The target is glutamyl-tRNA(Gln) amidotransferase subunit E from Carnobacteriaceae.

Target sequence: MTIQEQVSKDFIQARKDKDKLKTDVLRIIKSYFDAFKIDNGREMDDKEQVNYLLKEQKQTEEAITFAKEANRADLVEENQAKREIIGAYLPQMMTEAEVTEFLTKKGVPDMVMKDAMKLAMSELNGKAEKRMVSQVVKKLLAK

Starting minibinder sequence: QSFPEMSPSEQRRLLGDLVYIANALAEEADGVAFAGDDDDSLAIAGSLLRERDQVMRILRSLRQ

Folding the sequences together gives this model.
Amino acid sequence: MTIQEQVSKDFIQARKDKDKLKTDVLRIIKSYFDAFKIDNGREMDDKEQVNYLLKEQKQTEEAITFAKEANRADLVEENQAKREIIGAYLPQMMTEAEVTEFLTKKGVPDMVMKDAMKLAMSELNGKAEKRMVSQVVKKLLAK
Amino acid sequence: QSFPEMSPSEQRRLLGDLVYIANALAEEADGVAFAGDDDDSLAIAGSLLRERDQVMRILRSLRQ
């Protein structure tokens, strides 16, 4: 079952359960998938769905950081709740240690930067945070 | 006046206002999608989410 299919199923269930917050968050996600279909004439594939949810998660985390800086506890609480709902649909993201082990096994420490970065971004697309992947590659090559 | 030259309280107010606006745009997109399920309503909701993305880009630019 794709993320899009799971979101659609859970949206129907959240409406039946009268879970307003979950319904509202899932409606936005569903609306984005539907708008993509209109704009592009096709459905998102699995990697595109994960990358969209990662983008939304990152934006939600940024909103939490900015809301804390602004002393807006109401906005912190609202965005924390959204973060949790979105997080339920994301695959378990790899930790820095897991990324380091994976890239080491792939031979990254013996590569030049261009090749290492290309392989890492290709292999870990949708599985790990891009900024953290970049930092791990740089660490592996510095040694 | 650029963001770094603003007082701390002015900076906090601007950040809070921009986060509020980003959330409000998402809430409006949700309202449009709830009120209609046709292609026009989905396109408007999508446009509102793209505007929210622009507000988030503005927020990031203030930090750089």
């Amino acid at each position: 079952m794709t993320i899009q299919e799971q979101v659609s199923k859970d949206f129907i269930q959240a409406r039946k359960d009268k879970d307003k917050l979950k319904t509202d968050v899932l409606r936005i996600i569903k609306s984005y998938f539907d708008a993509f279909k209109i704009d592009n004439g096709r459905e998102m594939d699995d990697k595109e769905q994960v990358n969209y949810l990662l983008k939304e998660q990152k934006q939600t985390e940024e909103a939490i950081t900015f809301a804390k800086e602004a002393n807006r506890a109401d906005l912190v609480e609202e965005n924390q709740a959204k973060r949790e709902i979105i997080g339920a649909y994301l695959p378990q993201m790899m930790t820095e240690a897991e990324v380091t082990e994976f890239l080491t096994k792939k031979g990254v420490p013996d590569m030049v930067m261009k090749d290492a970065m290309k392989l890492a971004m290709s292999e870990l697309n949708g599985k790990a945070e891009k900024r953290m992947v970049s930092q791990v590659v740089k660490k592996l090559l510095a040694k | 006046q650029s963001f770094p030259e603003m007082s701390p309280s002015e900076q906090r107010r601007l950040l809070g206002d921009l986060v509020y606006i980003a959330n409000a745009l998402a809430e409006e997109a949700d309202g449009v999608a709830f009120a209609g399920d046709d292609d026009d309503s989905l396109a408007i909701a999508g446009s509102l989410l793209r505007e929210r993305d622009q507000v988030m880009r503005i927020l990031r630019s203030l930090r750089q």

Every structure and every statement about binding here comes from computation rather than measurement.

The first variant carries V19I, in helix 1 of the binder, and the mutation lowers predicted binding. Valine 19 rests against the target's F66 and L75. Isoleucine is just as much a hydrophobic, branched residue but is one carbon larger, so the space may be tight. This remains a guess, because the variant cannot be placed reliably on the target. The starting sequence stays as the working design.

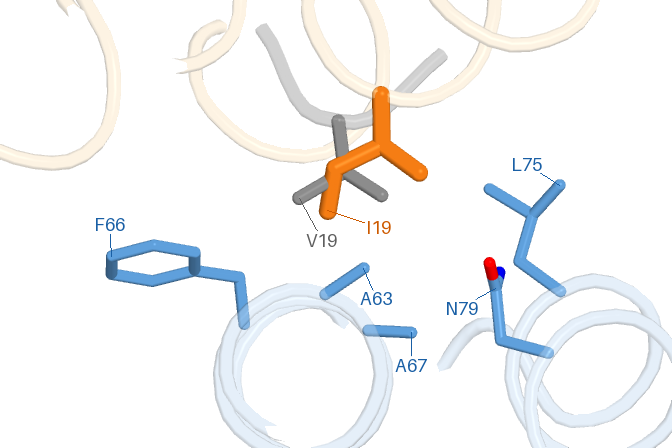
V19I beside target A63, F66, A67, L75 and N79, with the old side chain in gray, the new one in orange and the target's residues in blue. Throughout, dashed lines are the polar contacts of just the one model drawn; a bond that most other predictions lack is treated as absent in the text.

L59K, in helix 2, is predicted to be strongly affinity-reducing. The leucine lies against the aromatic ring of target F66, while the lysine variant has no dependable modelled position. A reasonable inference is that a charged group is a poor replacement in this nonpolar contact. L59 stays.

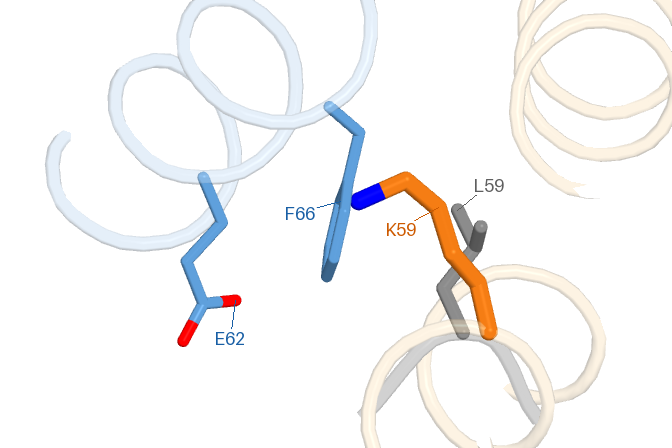
L59K, overlaid on the earlier design's pose, with target E62 and F66.

Set against the working design, the Y20A variant is expected to bind tighter. In helix 1, tyrosine 20 leans on target L75, whereas alanine only grazes it. Less contact does not by itself explain a gain, though the large ring may be awkward to accommodate here. Y20A joins the working design.

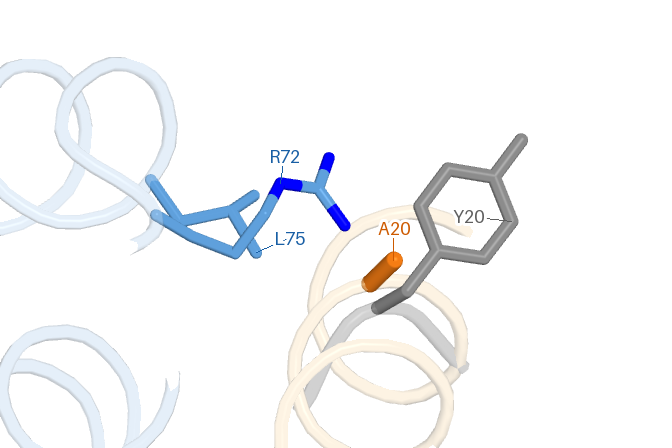
Y20A with target R72 and L75.

Next, G46M raises predicted binding by a wide margin. Glycine at this helix 2 position has no lasting contact with the target. Methionine reaches target S31, Y32 and A35, and binder R52 also gains a contact with target Q59. The flexible, nonpolar side chain probably fills an empty space against the target helix, and replacing glycine may steady the binder's own helix too. G46M is carried forward alongside Y20A.

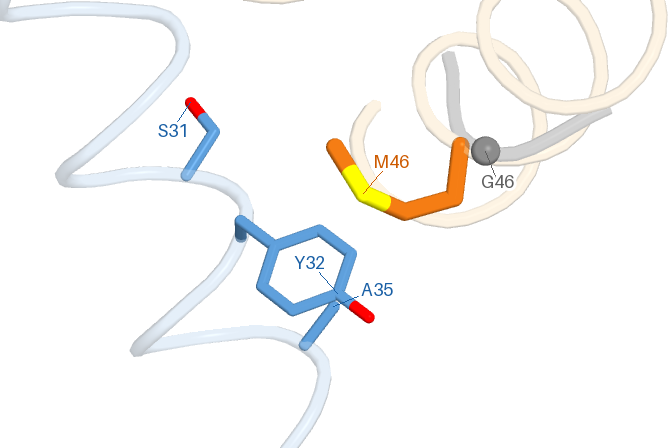
G46M with target S31, Y32 and A35.

For M46Y, at the same position, the prediction is a large loss of affinity. Tyrosine keeps the contact with target Y32 but gives up S31 and A35. Elsewhere, binder L42 loses target A35 and binder R52 loses target Q59. Bulk alone is apparently not enough: a rigid ring may be unable to follow a surface that methionine can bend to fit. M46 is retained.

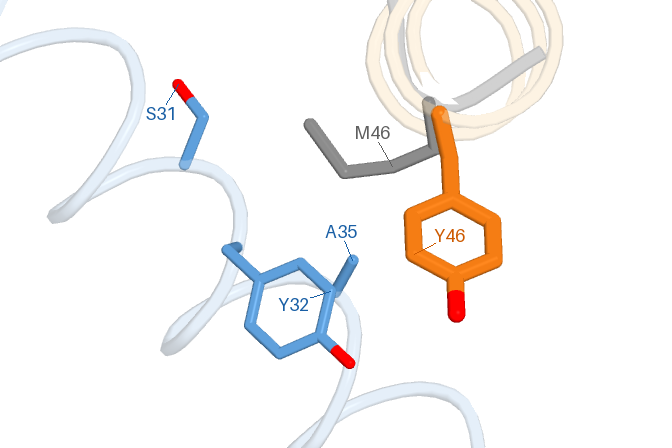
M46Y with target S31, Y32 and A35.

Compared with the working design, the L42Q variant is modelled as a much weaker binder. Leucine 42, one helical turn from M46, nestles against target S31, D34 and A35. Glutamine trades that packing for a hydrogen bond to S31. A polar side chain already makes hydrogen bonds with water, so one at the interface may be poor compensation for lost nonpolar contact. The leucine stays.

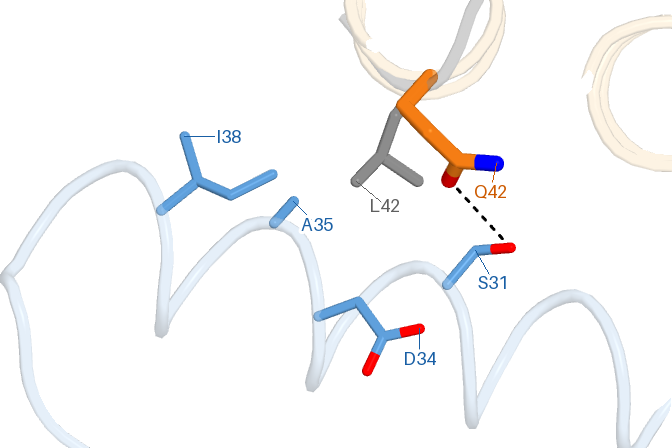
L42Q with target S31, D34, A35 and I38.

In helix 1, L15R sharply lowers predicted binding. Leucine only brushes target F66, E69 and A70, and arginine remains in faint contact with E69 and A70. Such small differences do not account for the size of the loss. The leucine may help support the binder's own fold, and the working design keeps it.

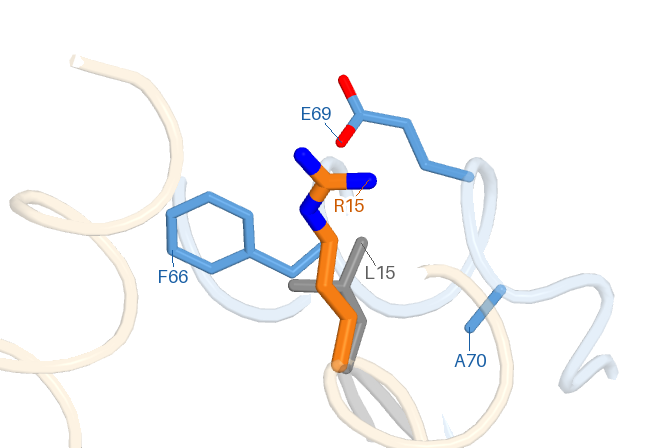
L15R with target F66, E69 and A70.

L59I is computed to be affinity-reducing. Both isomers touch target F66 from helix 2, but with isoleucine the neighboring binder R60 no longer lies against target E62. Isoleucine branches closer to the backbone, which may disturb the local fit. Taken with L59K, this suggests that position 59 is sensitive to shape as well as polarity. The mutation is not kept.

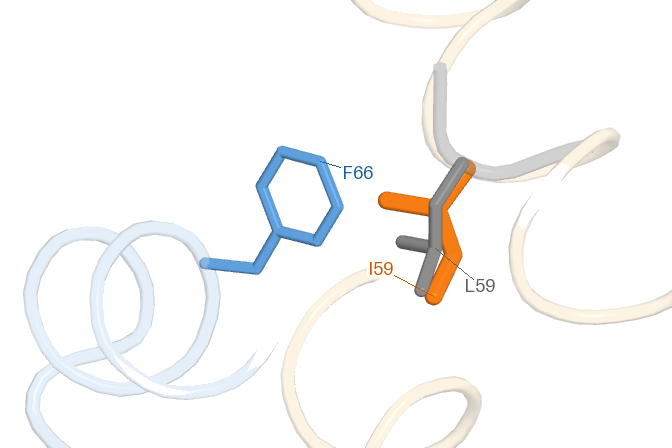
L59I with target F66.

The L42D variant is expected to bind far more weakly than the working design. Aspartate touches target S31 and hydrogen-bonds to it, but loses the leucine's packing against target D34 and A35 and puts a negative charge near that same D34. Binder M46 also loses target A35, and binder R52 loses target Q59. Since neutral glutamine also fares badly, the loss of nonpolar packing is the likely shared cause, with repulsion a possible added cost. L42 remains.

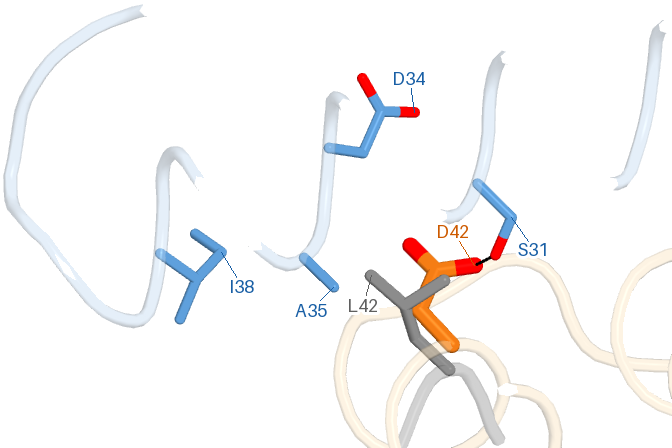
L42D with target S31, D34, A35 and I38.

Farther along helix 2, M56T lowers predicted binding. Methionine stretches across target Q59, E62, A63 and F66, while the shorter threonine reaches only Q59, to which it hydrogen-bonds. Binder D53 loses its own hydrogen bond to target Q59, and binder R60 loses its packing against target E62. As at position 42, a new hydrogen bond seems not to make up for a broad nonpolar contact. M56 stays.

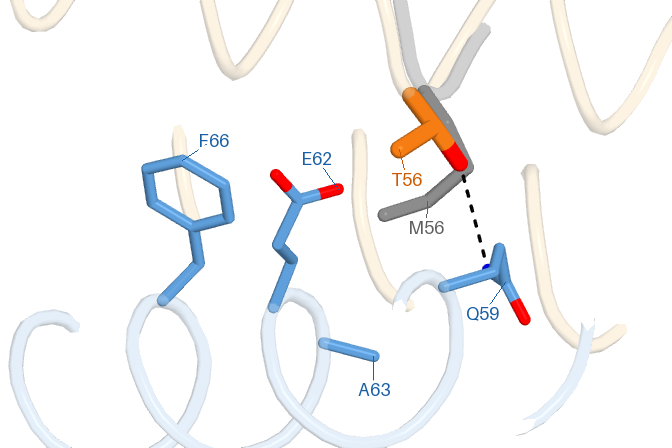
M56T with target Q59, E62, A63 and F66.

R63E, at the end of helix 2, is predicted to be affinity-neutral. Arginine lies against target F66 and forms a salt bridge with target E69. Glutamate preserves the F66 contact but sets a like charge beside E69. Tolerance of a full charge reversal suggests that this salt bridge contributes little, perhaps because water screens it. The working design keeps R63.

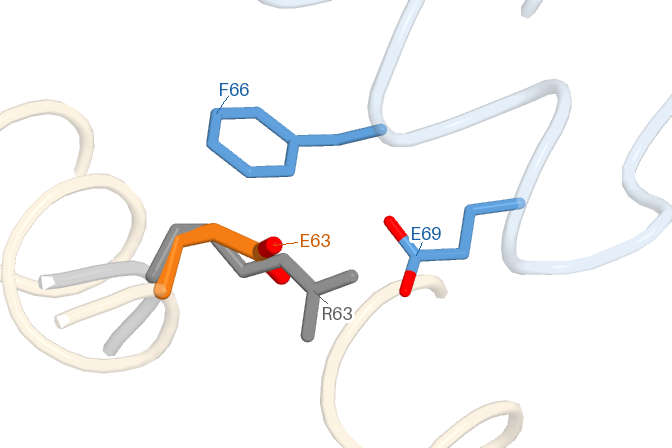
R63E with target F66 and E69.

Relative to the working design, the D30M variant is modelled as binding more weakly. Aspartate 30, in helix 1, touches target D24, R27 and I28, forming a salt bridge with R27 while sitting near the negative charge of D24. Methionine removes that like-charge pairing and still touches D24 and I28, and binder L49 gains target Y32, but the contact with R27 disappears. Losing R27, fitting in a longer side chain, or both may outweigh the gains. The mutation is dropped.

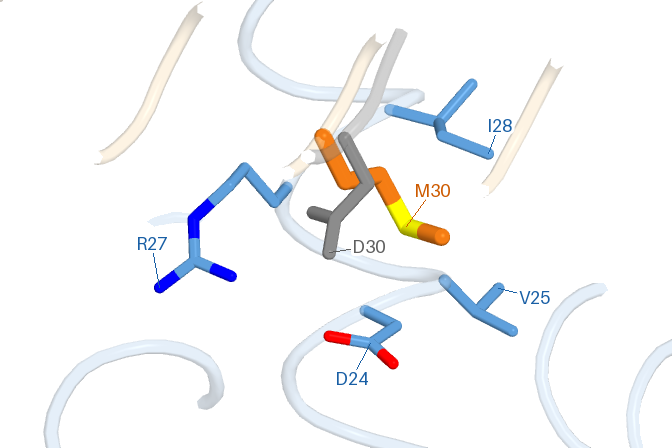
D30M with target D24, V25, R27 and I28.

Back in helix 2, M46R greatly lowers predicted binding. Arginine keeps target A35 and forms a salt bridge with target D39, but abandons target S31 and Y32, and binder L42 loses its contact with target D34. Tyrosine and arginine each cover only part of the surface that methionine covers, which suggests that fitting the whole patch is what matters. M46 stays.

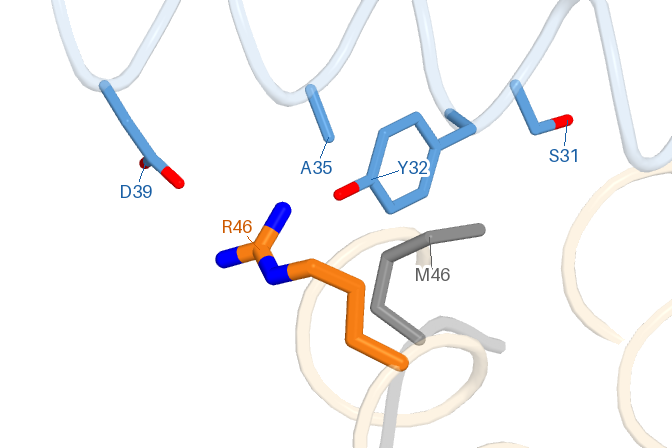
M46R with target S31, Y32, A35 and D39.

For N23D, the computed affinity is about unchanged. Asparagine 23, in helix 1, skims target L75, E78 and N79. Aspartate gains a hydrogen bond to N79 but brings a negative charge close to E78. The two effects may cancel, or both may be small. The working design retains N23.

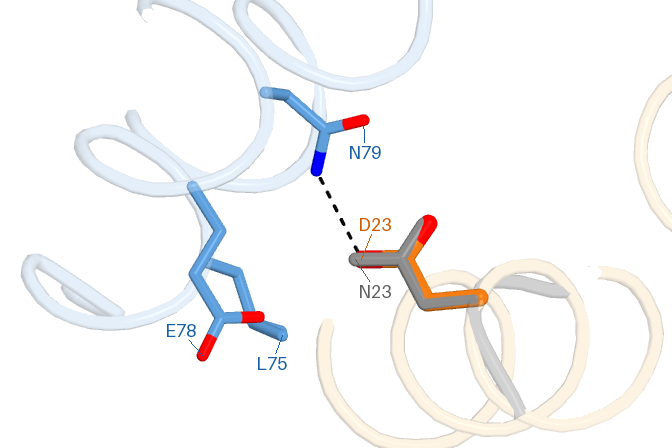
N23D with target L75, E78 and N79.

The D30A+F34D variant, with both mutations in helix 1, is predicted to bind tighter than the working design. Alanine 30 still touches target D24, R27 and I28, shedding both the like-charge pairing with D24 and the salt bridge to R27. The binder's new D34 lies against R27, as the phenylalanine does, and adds a salt bridge to it. In effect, the acidic partner of target R27 moves one turn along the binder helix.

Other contacts shift as well. Binder E27 gains a salt bridge with target K20, though it also approaches target D24, and binder L49 gains target Y32. Like-charge pairings between binder R52 and target K82, and between binder D53 and target E56, disappear. A better arrangement of charges plausibly explains the gain, but neither mutation is tested alone, so the credit belongs to the pair. Both enter the working design.

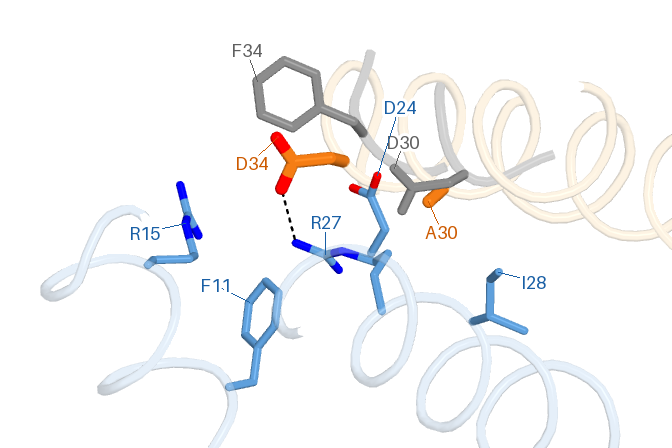
D30A+F34D with target F11, R15, D24, R27 and I28.

On this background, L59W lowers predicted binding steeply. Tryptophan still touches target F66 and adds target A63, while binder R52 loses its contact with target Q59. The large ring may push helix 2 out of its preferred position, so touching more residues need not mean a better fit. Leucine stays, having outranked a charged, a differently branched and a bulkier replacement.

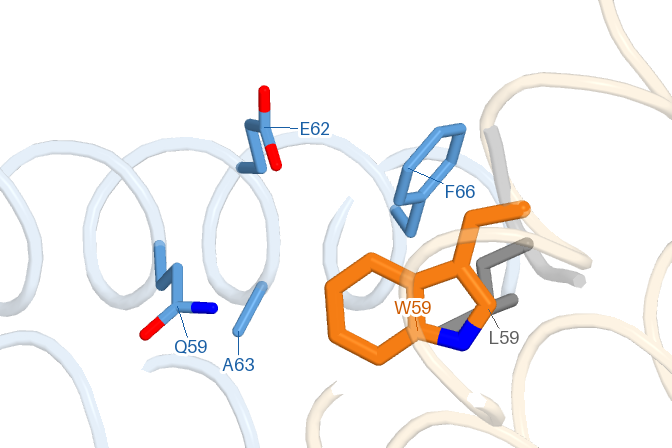
L59W with target Q59, E62, A63 and F66.

D53N, in the middle of helix 2, is modelled as affinity-neutral. Aspartate and asparagine have nearly the same shape, and both hydrogen-bond to target Q59. The negative charge therefore appears to be dispensable in this contact. With no clear gain, D53 remains.

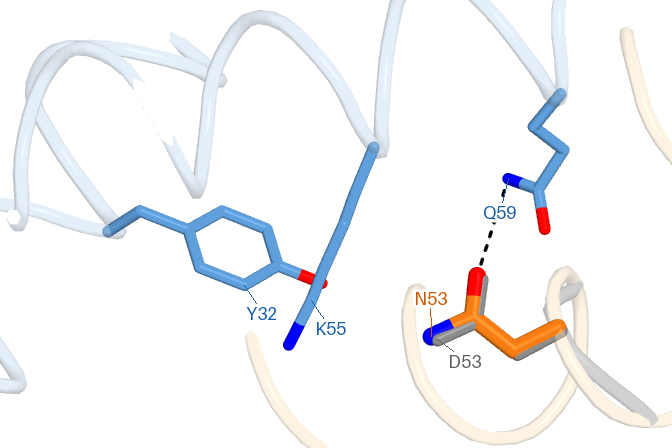
D53N with target Y32, K55 and Q59.

The R60K variant and the working design are expected to bind about equally. Like arginine, lysine reaches from helix 2 to lie along target E62 and form a salt bridge with it. It also touches target F66, and binder R52 gains a hydrogen bond to target Q59, without evident benefit. Either long, positive side chain seems to serve, and R60 is kept.

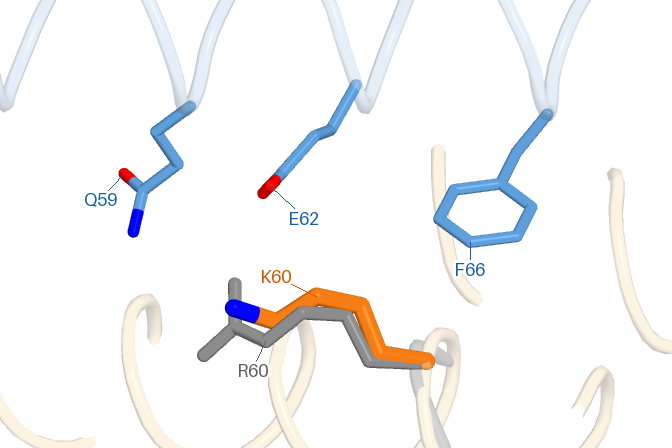
R60K with target Q59, E62 and F66.

One turn farther along, R63M keeps predicted binding steady. Methionine rests against target F66 and E69 but cannot form the arginine's salt bridge. Positive, negative and neutral side chains all fare similarly here, and all touch F66, which supports the inference that charge matters little at position 63. The working design is unchanged.

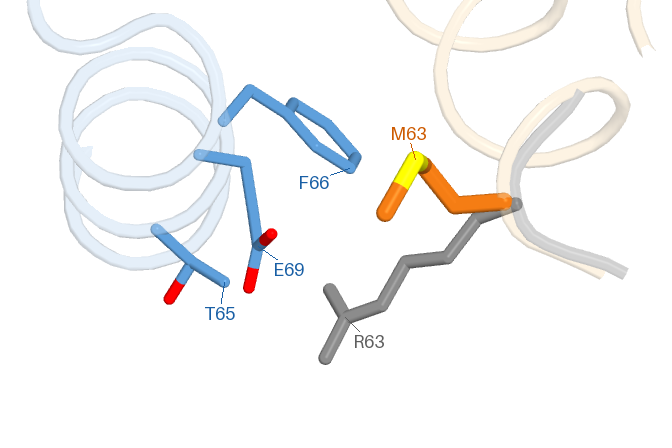
R63M with target T65, F66 and E69.

The best design overall carries Y20A+D30A+F34D+G46M. It ranks far above the starting sequence in predicted binding, and its interface is modelled with confidence.

Final minibinder sequence: QSFPEMSPSEQRRLLGDLVAIANALAEEAAGVADAGDDDDSLAIAMSLLRERDQVMRILRSLRQ

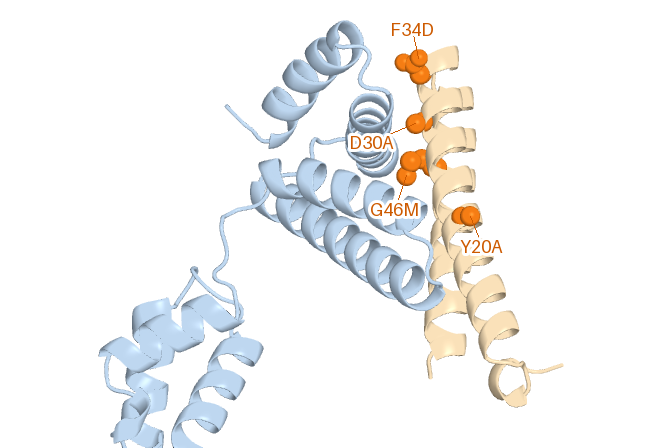
The whole final complex, with the target in pale blue, the binder in pale orange and the side chains that differ from the start as orange spheres.

Against this target, the predictions chiefly favor well-fitted nonpolar side chains along binder helix 2. Leucine at 42 and methionine at 46 cover the target patch of S31, Y32, D34 and A35, with binder L49 alongside on target I28 and Y32. Methionine at 56 spans target Q59, E62, A63 and F66, while leucine at 59 and, from helix 1, valine at 19 also meet F66. Elsewhere in helix 1, the predictions favor leucine at 15, alanine over tyrosine at 20, and alanine at 30 together with an aspartate at 34 that pairs with target R27.

The polar positions 23, 53, 60 and 63 of the binder are more forgiving, at least of the substitutions tried. The changes to avoid, according to the predictions, are polar or charged replacements at 42, a rigid ring or a charge at 46, a short polar side chain at 56, methionine at 30 and arginine at 15. Around target F66, the predicted fit is especially particular: binder position 59 takes neither charge nor extra bulk well, and even a conservative change to isoleucine at 19 or 59 is expected to weaken binding.